The target was the MTTase N-terminal domain of RimO, the ribosomal protein uS12 methylthiotransferase of Thermotoga maritima: MRVGIKVLGCPKNEADCEVLAGVLREGGHEIVFDVKDADVVVLDTCAFIEDAKRESIDEIFSFVDAKDQYGYKLVVKGCLVQRYYEELKKEIPEVDQWIGVADPEEIANAIENGTD

The starting binder was a 123-residue nanobody: EVQLVESGGGLVQAGGSLRLSCAASGFTSDYYIMGWYRQAPGKQRVVVASISSSDIIYYSNSVKGRFTISRDNAKNTVYLQMNSLKPEDTAVYYCAKRLVDITPTTVRVNEYWGQGTQVTVSS

The site was largely helical. The binder's CDR3 loop lay against a hydrophobic patch formed by target Ile57, Phe61, Tyr84 and Leu88, while CDR1 reached target Arg54 and Phe61, and CDR2 hydrogen-bonded to target Asp65 and Gln69. Numbering is sequential along each chain and follows no antibody scheme. All structures and effects on binding came from a structure prediction model, and none was measured.

In the first round, swapping Thr106→Trp into CDR3 did not appreciably alter predicted binding. The threonine had only grazed target Tyr84 and Glu87, so there was little to lose, although the variant could not be placed reliably. The starting design was kept.

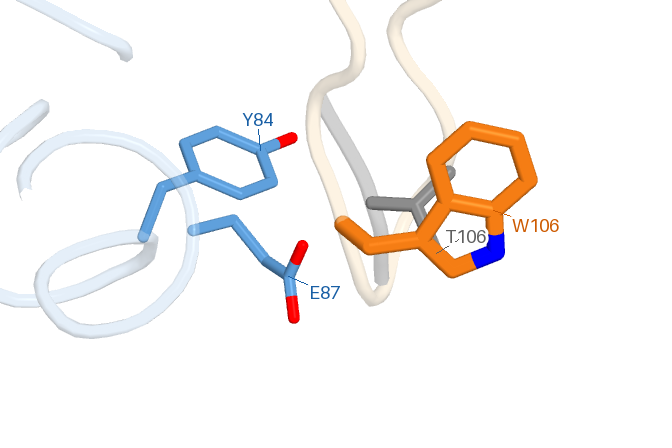
Thr106→Trp beside target Tyr84 and Glu87, with the old side chain gray, the new one orange and target residues blue. Here and below, any dashes link polar atoms that lie close in one sampled model; the text follows the consensus of the predictions, so the two can differ.

Following Tyr31→Arg, Ile56→Tyr and Arg98→Tyr, the binder was expected to bind less tightly than the starting design. Binder Tyr31 had rested on target Arg54, Ile56 had been marginal, and Arg98 had packed against target Phe61 and formed a salt bridge with Asp65. Removing that charge pair, or placing an arginine near Arg54, may have hurt, but no dependable pose emerged to distinguish the causes.

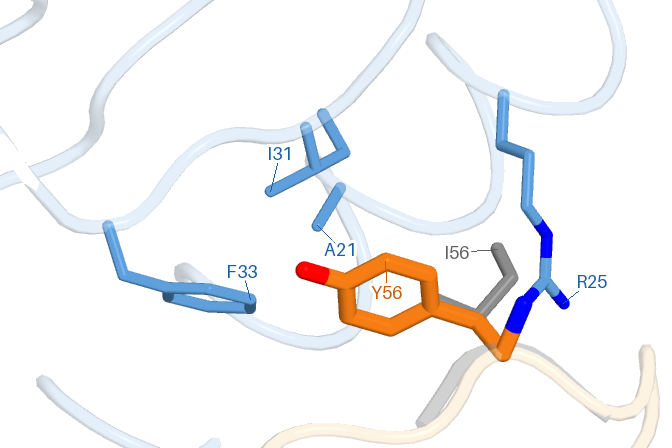
Ile56→Tyr with target Ala21, Arg25, Ile31 and Phe33, the old binder superimposed on the new pose.

According to the model, Arg98→Leu, Ile102→Glu and Thr103→Phe together likely diminished binding. Binder Ile102 had lain against target Lys53, Ile57 and Tyr84, and Thr103 had made a backbone hydrogen bond to Tyr84. The new pose was uncertain, but a carboxylate on this largely nonpolar surface and the loss of Arg98's salt bridge were plausible costs.

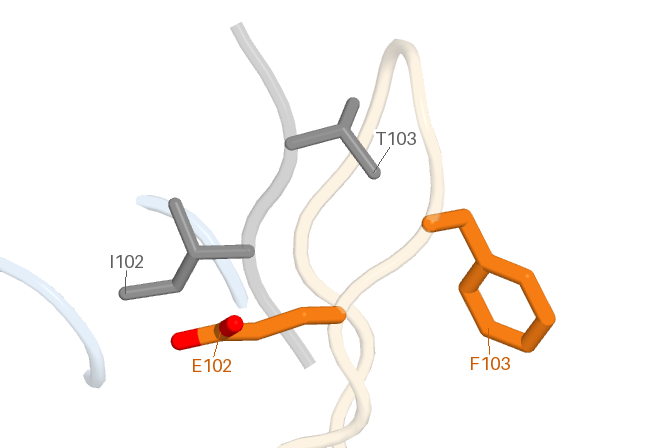
Ile102→Glu and Thr103→Phe, with the old binder superimposed on the new pose and no target residue near enough to draw.

The next round, Val100→Asp, registered as a computed regression from the starting design. The valine had touched target Ile57 and made a backbone hydrogen bond to Arg54. The model found no convincing arrangement for the variant, perhaps because aspartate is costly to strip of water beside a hydrophobic patch.

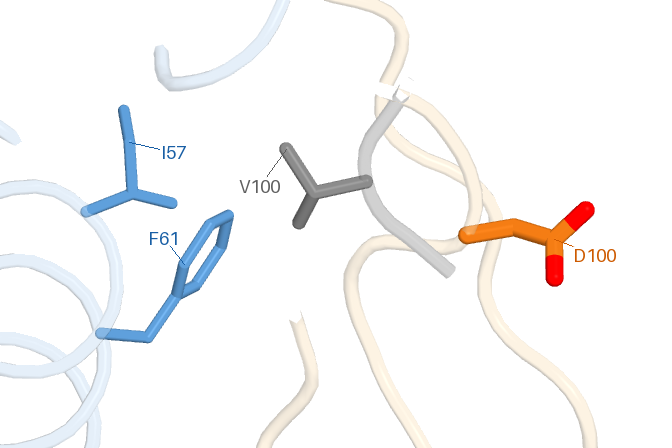
Val100→Asp with target Ile57 and Phe61.

Combining Tyr31→Leu, Tyr58→Phe and Val100→Leu kept predicted affinity about level. Binder Leu31 still met target Arg54, and Leu100 reached Phe61 as well as Ile57. Binder Phe58 preserved the ring's packing but, lacking a hydroxyl, lost the hydrogen bond to target Gln69. Elsewhere, new hydrogen bonds appeared while the salt bridge to target Asp65 disappeared. Gains and losses may have cancelled, and the set was not kept.

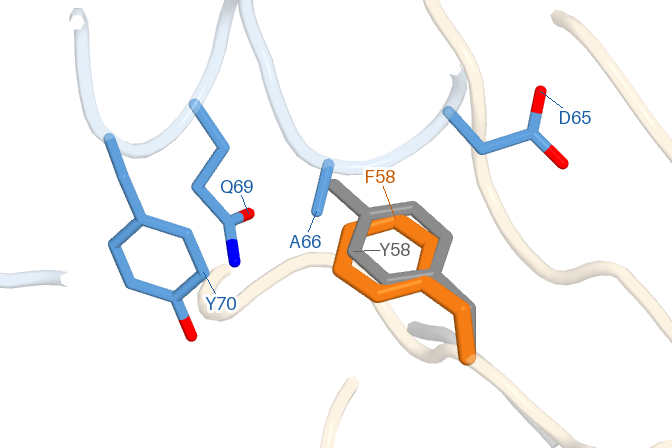
Tyr58→Phe with target Asp65, Ala66, Gln69 and Tyr70.

With Tyr31→Ile in place, modelled binding was stronger than for the starting design. The isoleucine retained the contact with target Arg54 and added Ile57, suggesting that its branched side chain extended CDR1 onto the hydrophobic patch. Binder Ser53 gained a hydrogen bond to target Asp58, and binder Arg98 moved its salt bridge from Asp65 to Glu94. This became the best design so far.

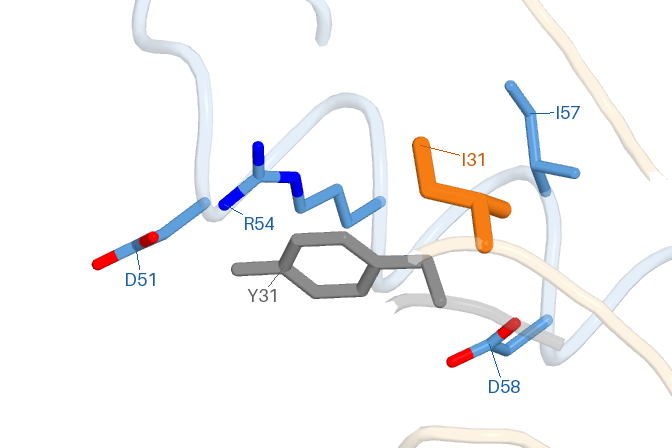
Tyr31→Ile with target Asp51, Arg54, Ile57 and Asp58.

Introduced into that design, Thr105→Asn left predicted binding essentially unaltered and was not adopted. Both small polar residues merely brushed target Tyr84 and Glu87, as would be expected at the edge of an interface.

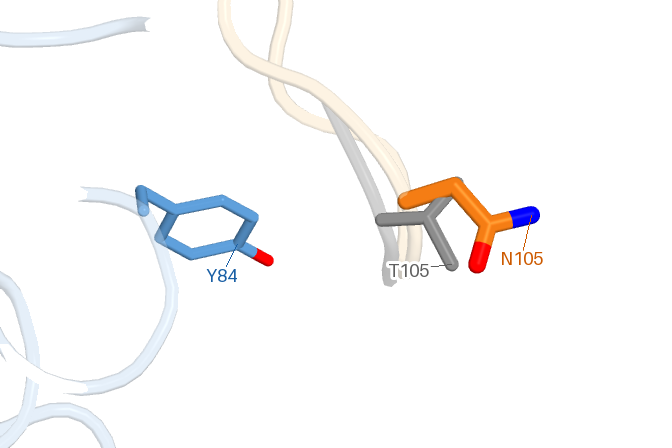
Thr105→Asn beside target Tyr84.

After Ile33→Trp, Val107→Ile and Val109→Lys, the binder was predicted to bind far less tightly than the best design so far. Binder Ile33 and Val109 had both leaned on target Phe61, and Val107 on Tyr84. A bulky ring and a charge around Phe61 could have disrupted the fit, but the pose was unreliable and no single substitution could be blamed.

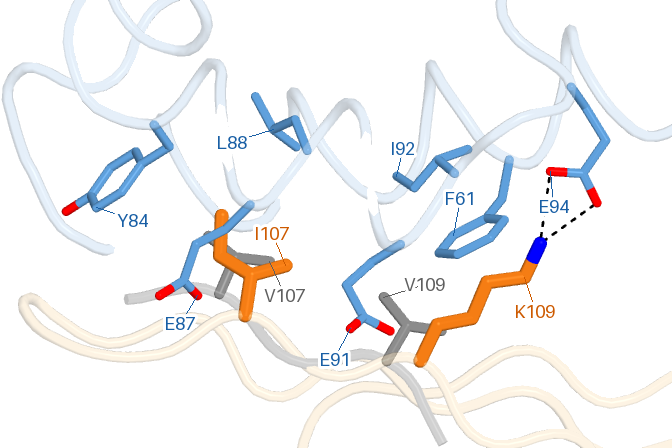
Val107→Ile and Val109→Lys with target Phe61, Tyr84, Glu87, Leu88, Glu91, Ile92 and Glu94.

The model indicated that Ser50→Asn likely had no effect on binding. Either side chain hydrogen-bonded to target Asp65, while CDR2's contacts with Asp58 were rearranged. Serine was retained.

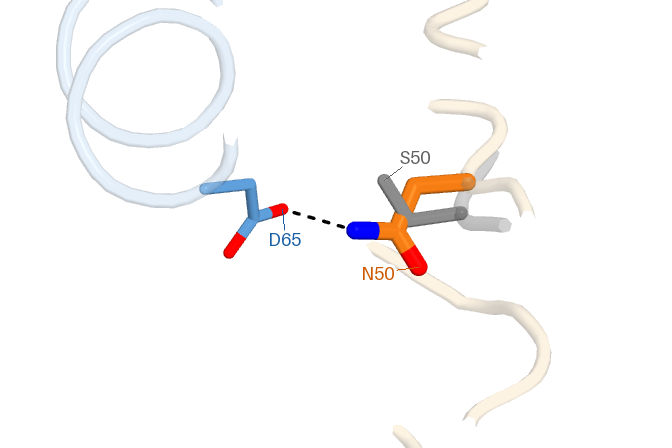
Ser50→Asn beside target Asp65.

Val109→Met, tried alone, was a large computed regression from the best design so far. The valine had nestled against target Phe61 and Glu91, with a backbone hydrogen bond to the latter. The variant had no trustworthy pose, and the longer side chain may not have fitted where the chains approached so closely.

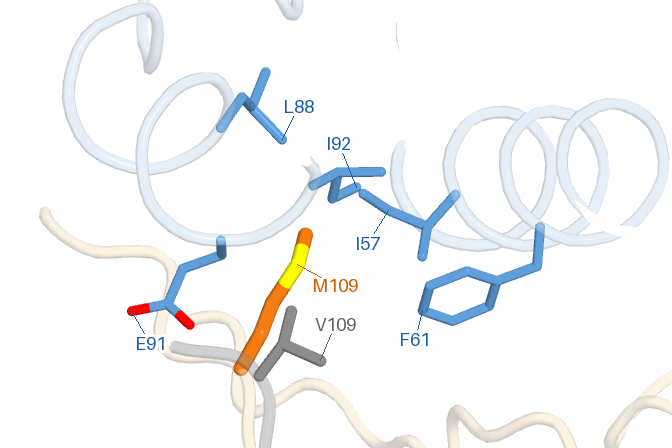
Val109→Met with target Ile57, Phe61, Leu88, Glu91 and Ile92.

Together, Ile33→Thr, Leu99→Glu and Asn110→Thr raised predicted affinity greatly. The contacts did not readily explain this. Binder Thr33 only skimmed target Phe61 and Asp65, and positions 99 and 110 had no persistent target contact before or after. Binder Ser52 gained a hydrogen bond to target Asp58, and Val107 gained packing against target Glu87, so the loops may have settled differently. All three substitutions were carried forward, their separate contributions unknown.

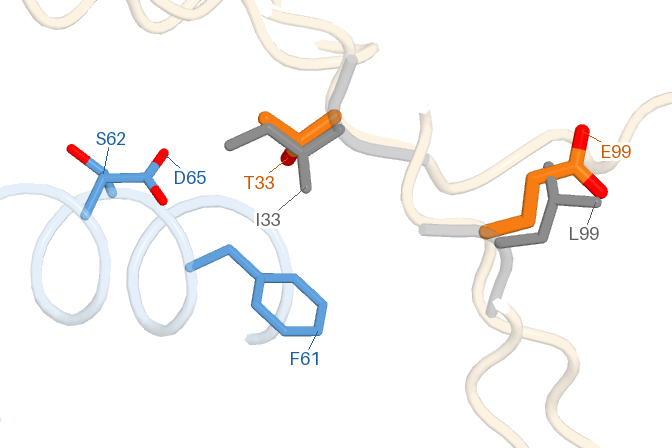
Ile33→Thr and Leu99→Glu with target Phe61, Ser62 and Asp65.

With Ser54→Thr in CDR2, modelled binding was about the same as for the best design so far. Threonine preserved serine's backbone and side-chain hydrogen bonds to target Asp58. Its added packing against Arg54 and Asp58 brought no evident benefit, and serine stayed.

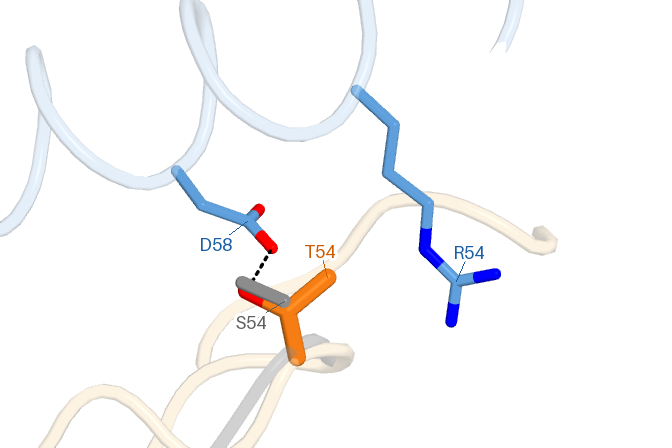
Ser54→Thr with target Arg54 and Asp58.

Swapped into the best design so far, Val100→Phe probably impaired predicted binding and was set aside. The ring kept valine's contacts with target Ile57 and Phe61 and also reached Leu88. Touching more of the patch did not seem to help, possibly because the ring was too bulky for this position.

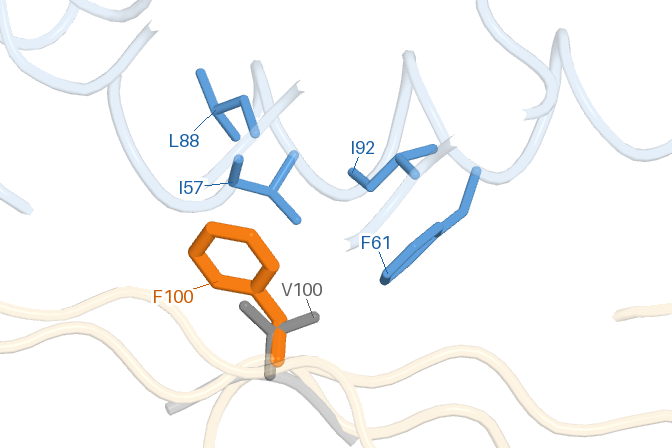
Val100→Phe with target Ile57, Phe61, Leu88 and Ile92.

Following Val109→Ile, the binder was expected to bind far less tightly. Isoleucine kept valine's contacts and added target Ile92, while other contacts shifted, including the loss of binder Ser52's hydrogen bond to target Asp58. These changes hardly accounted for so large a drop, but together with the methionine result it suggested little room for anything larger than valine.

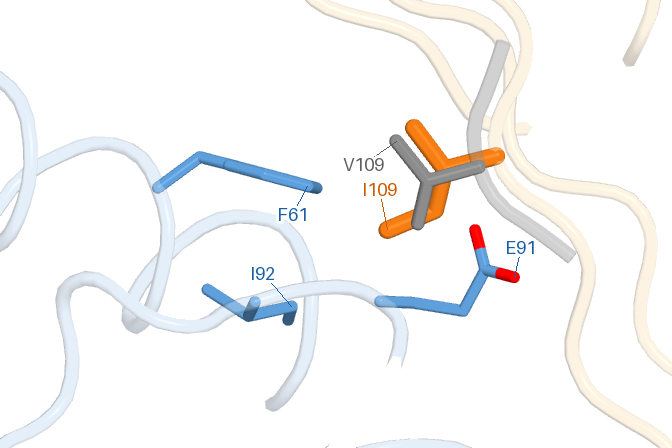
Val109→Ile with target Phe61, Glu91 and Ile92.

By the model's account, Ser54→Asn likely diminished binding. Asparagine still hydrogen-bonded to target Asp58, but the backbone bond was lost, as were the bonds from binder Ser52 and Ser53 to the same carboxylate. Since threonine had been tolerated, this network appeared to prefer a short hydroxyl side chain to a longer amide.

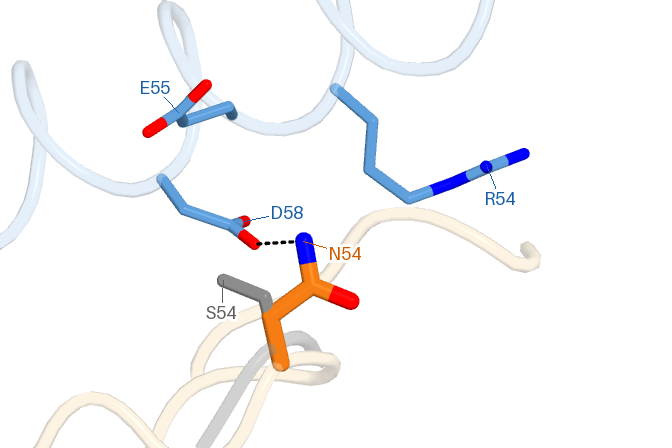
Ser54→Asn with target Arg54, Glu55 and Asp58.

Val107→Leu registered as a computed improvement on the best design so far and was kept. Leucine met the same target residues, Tyr84, Glu87 and Leu88, perhaps filling the space among them more fully. Binder Arg98 gained a hydrogen bond to the backbone of target Glu91 and regained its salt bridge with Glu94, while an unfavorable approach of binder Glu111 to Glu94 disappeared.

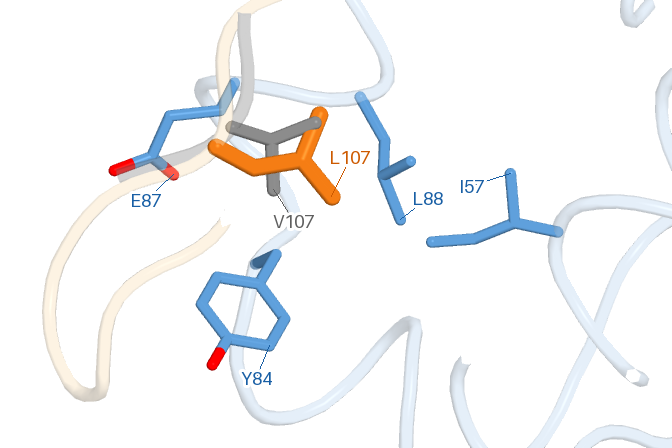
Val107→Leu with target Ile57, Tyr84, Glu87 and Leu88.

The best design overall carried Tyr31→Ile, Ile33→Thr, Leu99→Glu, Val107→Leu and Asn110→Thr. Its interface was confidently modelled, and its predicted binding was far better than at the start: EVQLVESGGGLVQAGGSLRLSCAASGFTSDIYTMGWYRQAPGKQRVVVASISSSDIIYYSNSVKGRFTISRDNAKNTVYLQMNSLKPEDTAVYYCAKREVDITPTTLRVTEYWGQGTQVTVSS

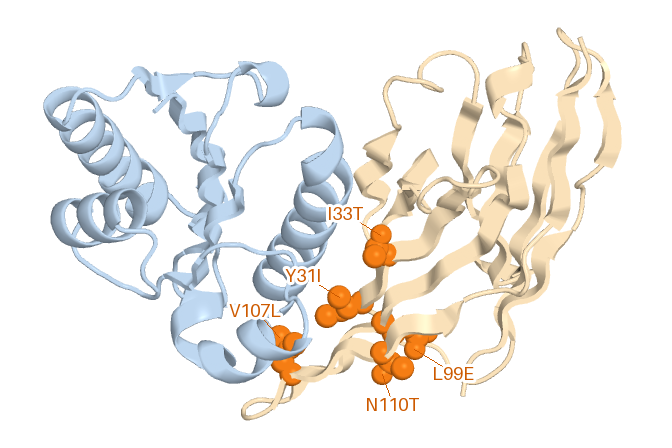
The final complex, with the target pale blue, the binder pale orange and side chains that differ from the start as orange spheres.

Against this target, the predictions favored aliphatic side chains of closely matched size on and around the hydrophobic patch. Binder Ile31 lay on target Arg54 and Ile57, Val100 on Ile57 and Phe61, Ile102 on Tyr84, Leu107 on Tyr84 and Leu88, and Val109 against Glu91. Binder Thr33, Glu99 and Thr110 were favored as a group.

Around that core, the predictions favored polar partners: small hydroxyl residues at binder positions 52 to 54 for target Asp58, serine or asparagine at 50 for target Asp65, and arginine at 98 spanning target Phe61 and Glu94, although this arginine was never varied alone. They disfavored a negative charge and probably an aromatic ring at binder position 100, asparagine at 54 and, most sharply, each larger replacement tried for Val109, even one that added contacts.